A phenylalanine near the end of a helix was the landmark of this site on the target, an archaeal PIN domain-containing protein. Beside it lay a short loop and a strand with backbone groups available for pairing, and beyond those the tip of another helix.

Target sequence: MKYSLDTNVIISHLKADKFSDDTDRFFAWVRGFGYEMYIADVVYAELYTGVYLSQNPALEEERIEKFLFVNNIGVRYSSPGIARRAGELYAEHLLKNRKRVFKRILPDFIIGAYAEHYGHIFVTWNPSDYNINIPVRTPAEVMG

The starting design was an 80-residue helical minibinder: GEKERIELFSRLAEMLYQGKVDLEPFSTEELKLIAENAEINLKNTEEERGYVDPRWAEKMYKYMSKLLRDARAILARRGA

Here is the predicted structure of the unmutated complex.
């Protein structure tokens, strides 16, 4: 099994939010069965945004890199196919939501396009936010 | 079963967080599972080369190779 992670799954662990117990069980479950976890380079960029906004960037970088390593989370590269698909998904969102004041932004559609392109199960705490041609699950739903 | 497997790999992850992995405390059966998991992760890492950050792939390869080698050495010493 191969999983692609939304930023909010990693943030759930890092900030110990209300979902963190289920999030941490998901990471333990993946480790226990040798399943694979990946993040898009844009998710990696979002994590590093948090690093550079923190009070101690060196310490926060160490914390994030150790978390990625201990949990076997690999960073995947973009490709032209991912970029074109992300643009399609984003345009669909903008057209459906042109009346809304607050719209989602392009990085979310890049993350979804990554998971779809590689045929991963996409793991997020906001599954209704994604309209892609692969399974989209919460950490709890993946475990059953 | 599943619970025991999750607990085993959570113990291993905690050792890695602490900066040192010592395989001697693990039972023979646990070491067989650790070796099996390391083999799977090595195969997965090699299949993903060219698609992932090469720094991550090299760190994972080095770690899992050592884990597999150390687990096998202890198993051999125990006659397993």
């Amino acid at each position: 099994m191969k999983y692609s992670l939304d930023t909010n799954v990693i943030i759930s662990h890092l900030k110990a939010d209300k979902f963190s117990d289920d999030t941490d069980r998901f990471f333990a479950w993946v480790r226990g069965f040798g399943y694979e976890m990946y993040i898009a380079d844009v998710v990696y960029a979002e994590l590093y945004t948090g690093v550079y906004l923190s009070q101690n960037p060196a310490l926060e970088e160490e914390r994030i890199e150790k978390f990625l390593f201990v949990n076997n989370i690999g960073v995947r590269y973009s490709s032209p196919g991912i970029a074109r698909r992300a643009g399609e998904l984003y345009a669909e969102h903008l057209l459906k939501n042109r009346k809304r004041v607050f719209k989602r932004i392009l990085p979310d559609f890049i993350i979804g396009a990554y998971a779809e392109h590689y045929g991963h199960i996409f793991v997020t705490w906001n599954p209704s936010d994604y309209n892609i041609n692969i399974p989209v699950r919460t950490p709890a739903e993946v475990m059953g | 079963g599943e619970k025991e497997r999750i607990e085993l790999f959570s113990r291993l992850a905690e050792m890695l967080y602490q900066g040192k992995v010592d395989l001697e405390p693990f039972s023979t059966e646990e070491l067989k599972l650790i070796a099996e998991n390391a083999e799977i992760n090595l195969k997965n890492t090699e299949e993903e080369r060219g698609y992932v950050d090469p720094r991550w792939a090299e760190k994972m390869y080095k770690y899992m190779s050592k884990l597999l080698r150390d687990a096998r050495a202890i198993l051999a010493r125990r006659g397993a």

All structures and outcomes here came from computation, and none was measured in the lab.

In the starting model, that phenylalanine, target F69, was surrounded by binder L16 from helix 1 and K59, M60 and Y63 from helix 3. Binder helix 1 also ran across target A28 to F33, helix 2 reached target E36 and Y38, and the following loop paired with the backbone of target V75 and Y77. Mutations below always refer to the binder, and each mutant was built on the best design so far.

The first mutant, Y17L/N44F, ranked far worse than the starting design. In helix 1, binder Y17 had rested against target K66 and V70, while N44 in helix 2 had touched target E36. The mutant could not be placed reliably on the target. A phenyl ring beside a carboxylate is plausibly a poor match, but either mutation could have been responsible.

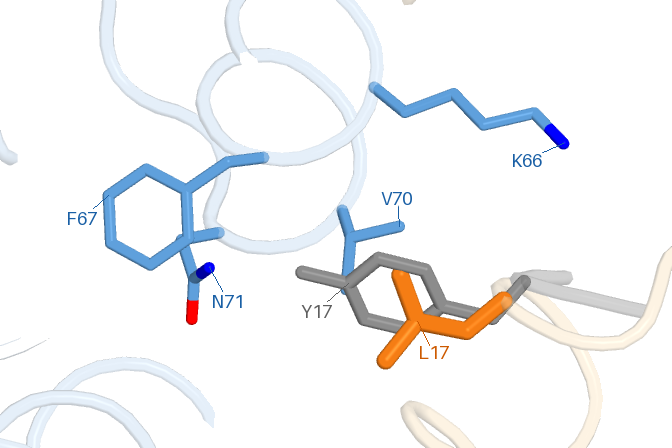
Y17L near target K66, F67, V70 and N71, with the old side chain gray, the new one orange and target residues blue. Here and below, any dashes link polar atoms that lie close in one sampled model; the text goes by what most predictions agree on, which may be fewer bonds.

With E2I/K59W, the modelled interface deteriorated sharply. Isoleucine at the start of helix 1 kept the contact with target F33 but could not make the glutamate's hydrogen bond to target W29. Tryptophan lay against target F69, as the lysine had, while neighbouring binder M60 lost that ring, perhaps through crowding.

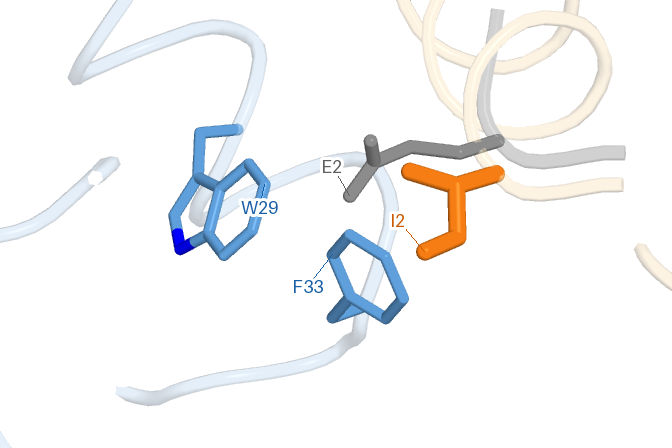
E2I beside target W29 and F33.

Y17E/W56L scored below the starting design. Glutamate gave up the tyrosine's contacts with target K66 and V70 for a hydrogen bond to target H13. In helix 3, binder W56 had covered target N72, I73 and G74 and hydrogen-bonded to the I73 backbone, whereas leucine met target L68 and F69. Helix 1 also lost contacts with target A28, R31 and F69, suggesting that it had shifted.

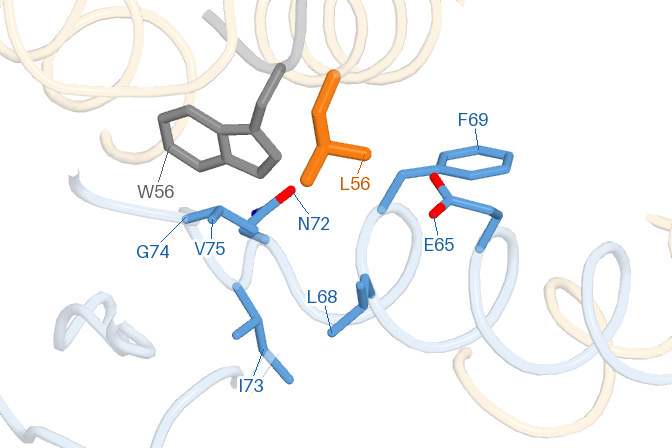
W56L among target L68, F69, N72, I73 and G74.

W56L/Y63F was predicted to be tolerated, ranking about level with the starting design, which stayed in place. This time leucine only grazed the target, and binder Y51 and V52 lost their backbone hydrogen bonds to target Y77. Phenylalanine retained the tyrosine's contact with target F69, and binder N44 gained a hydrogen bond to the backbone of target G34. The contacts alone did not explain why the losses cost so little.

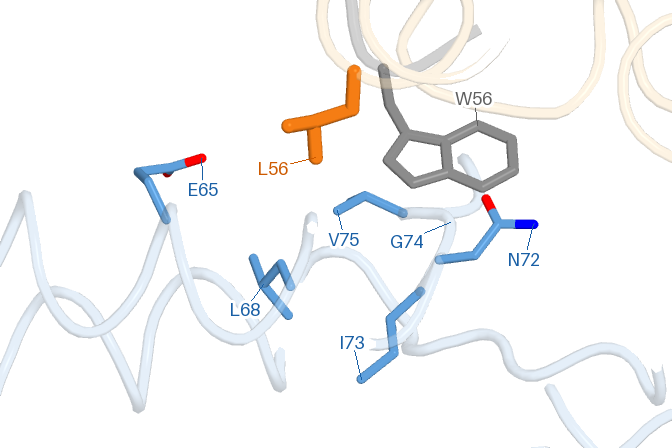
W56L with target E65, L68, I73 and V75.

The pair E2L/S10A was predicted to impair binding. Leucine, like isoleucine earlier, touched target F33 without bonding to target W29. Position 10, also in helix 1, only skimmed target A28 and R31 with either side chain. Binder F9 and A13 came away from target R31, which may have outweighed new contacts between helix 2 and target G34.

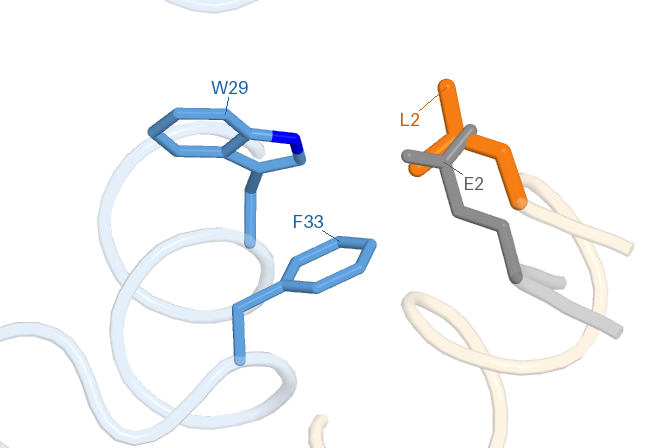
E2L next to target W29 and F33.

I6A/E48H scored far below the starting design. Binder I6 in helix 1 had nestled against target A28 and W29, and E48 in helix 2 had formed salt bridges with target K2 and R76. Alanine offers less hydrophobic surface and histidine lacks the negative charge, but without a dependable model of the complex, neither explanation could be checked.

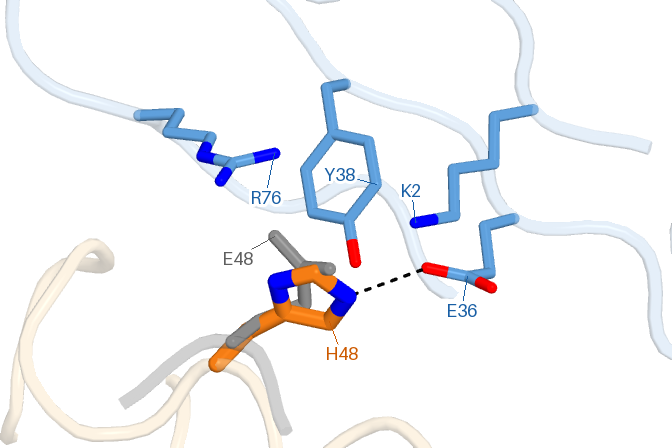
E48H among target K2, E36, Y38 and R76.

A13G/I40M was predicted to be very damaging. Binder A13 had sat against target R31, while I40 in helix 2 had hardly reached target G34. No trustworthy binding arrangement emerged. Glycine tends to destabilise helices and may have weakened helix 1, although the methionine could also have contributed.

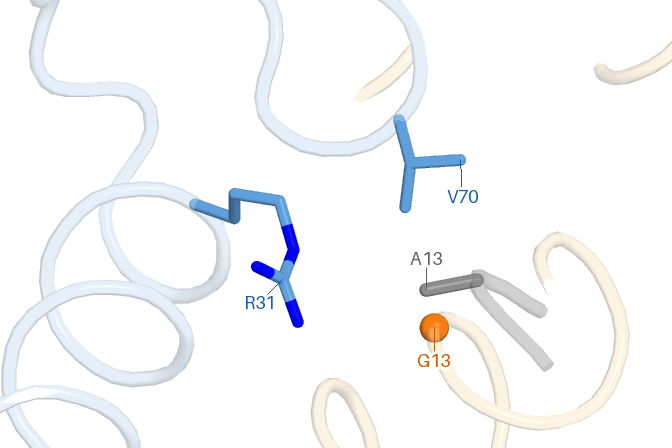
A13G with target R31 and V70.

Next came M60L/Y63P, which ranked far worse than the starting design. Both original residues had leaned on target F69, with binder M60 also touching target N72, and the mutant's position on the target was uncertain. Proline was the likelier culprit, since it lacks the backbone NH that a helix uses for hydrogen bonding, but it was not tested alone.

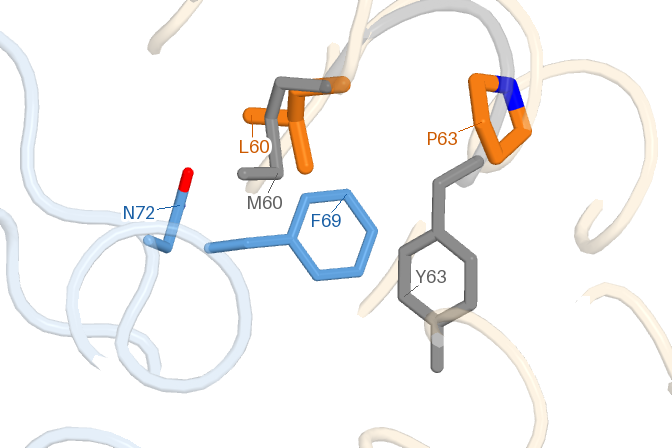
M60L and Y63P beside target F69 and N72.

For N37F/V52Q, the prediction was severely impaired binding. Binder N37 in helix 2 had only brushed target R31, F33 and G34. In the loop, binder V52 had fitted against target Y38 and V75 and made a backbone hydrogen bond to target Y77. A polar glutamine may suit that hydrophobic patch poorly, though the modelled complex was too uncertain to show it.

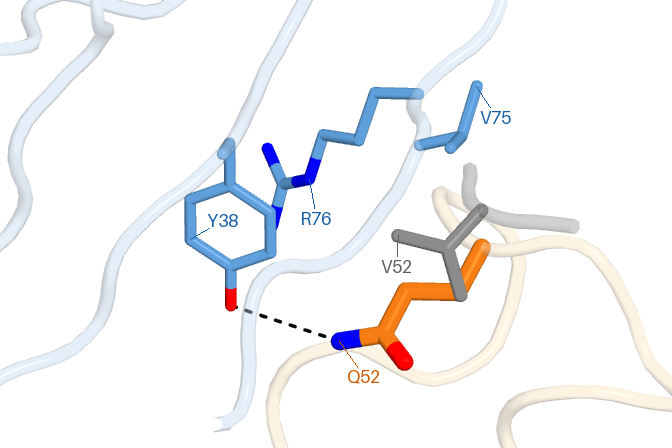
V52Q near target Y38, V75 and R76.

The modelled interface deteriorated with E48I/M60W. Isoleucine stayed against target Y38 but forfeited the salt bridges to target K2 and R76. Tryptophan kept the methionine's contacts with target F69 and N72 and added a hydrogen bond to the latter. That gain apparently fell short of covering the losses, which included the backbone bond from binder V52 to target Y77.

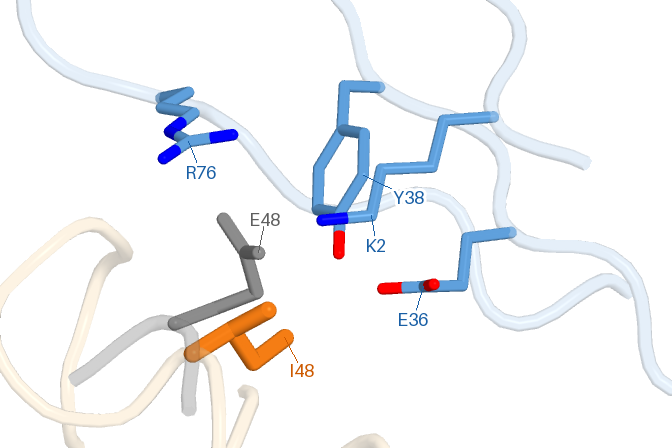
E48I with target K2, E36, Y38 and R76.

L16R/E48Q scored above the starting design and became the best design so far. Arginine preserved the leucine's contacts with target F69 and V70 while hydrogen-bonding to their backbones and to target N72. Carbonyls left exposed at a helix end are natural partners for a guanidinium group. Glutamine gave up the salt bridges but still touched target Y38 and hydrogen-bonded to target R76, and it removed a negative charge close to target E36. Either mutation could have driven the gain, which came despite binder N41 losing its bond to target N72 and binder M60 leaving target F69.

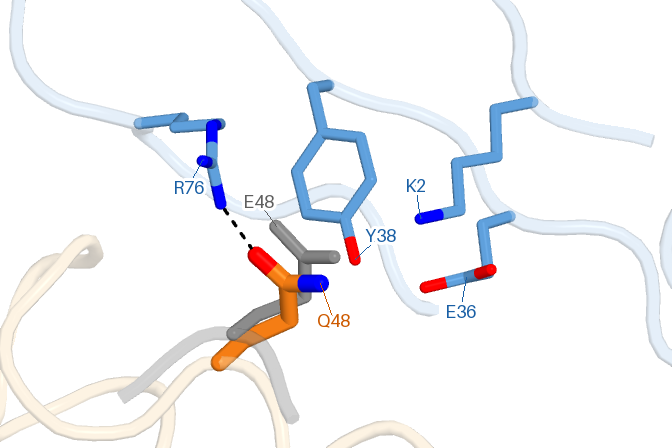
E48Q among target K2, E36, Y38 and R76.

Added to that design, F9Y/Y17R was predicted to be strongly damaging. Tyrosine at position 9 in helix 1 covered target R31 and G32 as phenylalanine had, although binder R5 lost its packing against target G32. Arginine kept the backbone hydrogen bond to target K66 but lost the ring's packing with target K66 and V70. A positive charge near that lysine may also have been unfavourable.

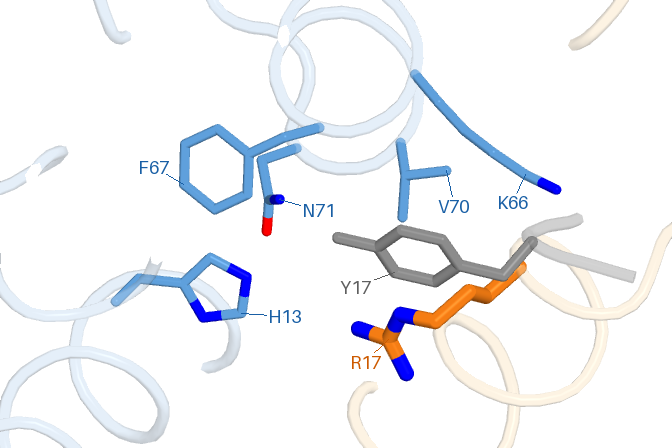
Y17R near target H13, K66 and V70.

F9L/Y63K ranked far worse than the best design so far. Leucine reached target G32 but no longer R31. Lysine stayed on target F69 and hydrogen-bonded to its backbone and to target N72, while binder R16 lost both its packing and its bond with target F69. The two positive side chains may have competed for the same spot, a reminder that new hydrogen bonds can displace existing ones.

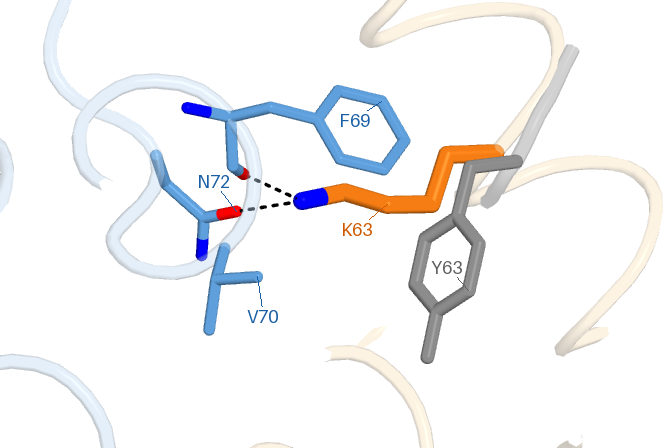
Y63K beside target F69, V70 and N72.

With W56L/M60Q, the modelled interface improved, and both mutations were carried forward. Leucine exchanged the tryptophan's contacts along target N72 to G74 for target L68 and F69. Glutamine kept target N72, regained target F69 and hydrogen-bonded to the backbones of target L68 and I73. Binder R55 also gained a salt bridge with target E65. W56L had brought no gain in its earlier pairings, so the two mutations may have been complementary, with glutamine taking over the backbone bond that tryptophan had supplied.

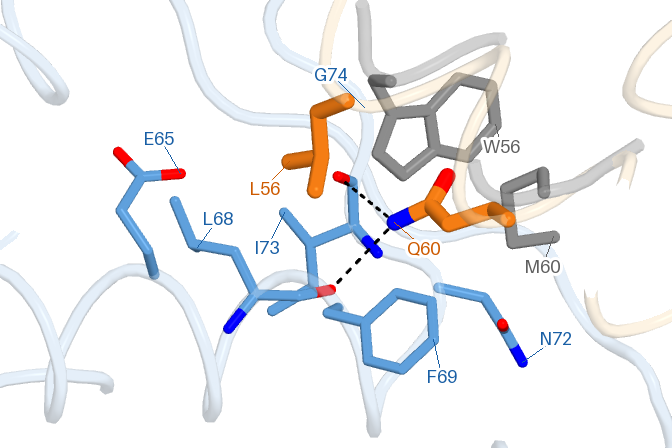
W56L and M60Q with target E65, L68, F69, N72 and I73.

F9R/N44T scored far below this new design. Binder F9 had lain over target R31 and G32, and binder N44 had touched target E36 and bonded to the backbone of target G34. The mutant found no convincing placement. Arginine might have been repelled by target R31, and the branched threonine might have fitted helix 2 poorly.

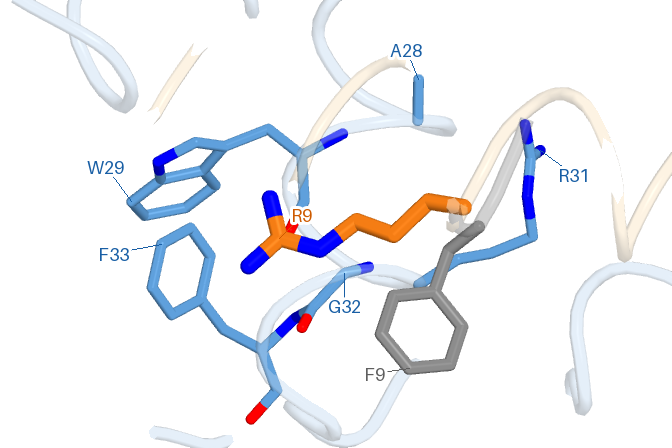
F9R, overlaid on the earlier design's pose, near target A28, W29, R31, G32 and F33.

S10D/Q60V was predicted to improve binding and was kept. Where serine had made only glancing contact, aspartate formed a salt bridge with target R31. Valine held on to target F69 and N72 without the glutamine's hydrogen bonds, so those bonds were apparently dispensable here. Hydrogen bonds returned from binder N41 to target N72 and from binder V52 to target Y77, while the one from binder E2 to target W29 disappeared. The new charge pair was an appealing explanation, but its effect was not isolated.

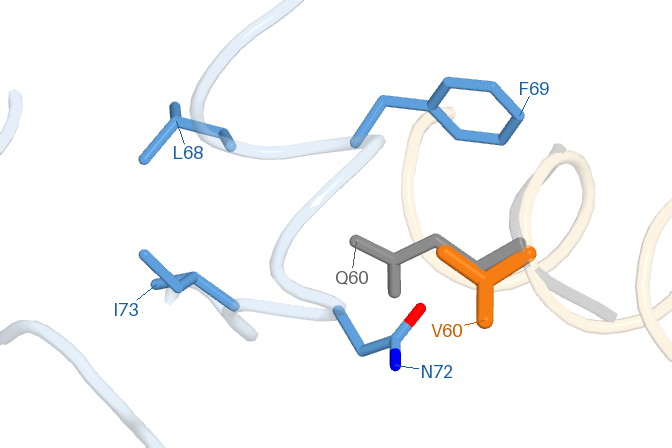
Q60V among target L68, F69, N72 and I73.

The best design overall carried S10D/L16R/E48Q/W56L/M60V. It ranked far better than the starting design, and its interface was predicted with confidence.

Final sequence: GEKERIELFDRLAEMRYQGKVDLEPFSTEELKLIAENAEINLKNTEEQRGYVDPRLAEKVYKYMSKLLRDARAILARRGA

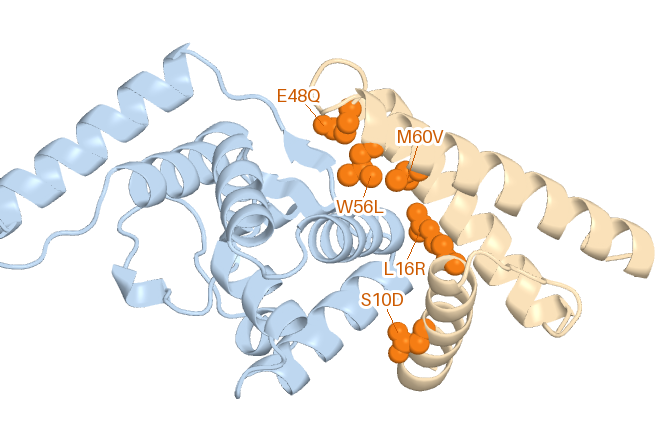
The final complex, with the target pale blue, the binder pale orange and side chains that differ from the start as orange spheres.

Since mutations came in pairs, the preferences at individual positions remained inferences. Around target F69, the predictions favored modest hydrophobic side chains at binder positions 56 and 60, flanked by K59 and Y63, with an arginine at 16 to bond to the end of the target helix. They also favored an aspartate at 10 facing target R31, and a neutral hydrogen-bonding residue at 48 amid the mixed charges of target K2, E36 and R76. The binder loop from Y51 to D53 supplied backbone pairing, with V52 against target Y38 and V75.

Every improved design retained binder I6, F9, A13 and Y17, making that face of helix 1 worth preserving, particularly its aromatic rings. The predictions argued against glycine at 13 or proline at 63 within the helices, a polar residue at 52, and added positive charge beside target R31, target K66 or the binder's own R16.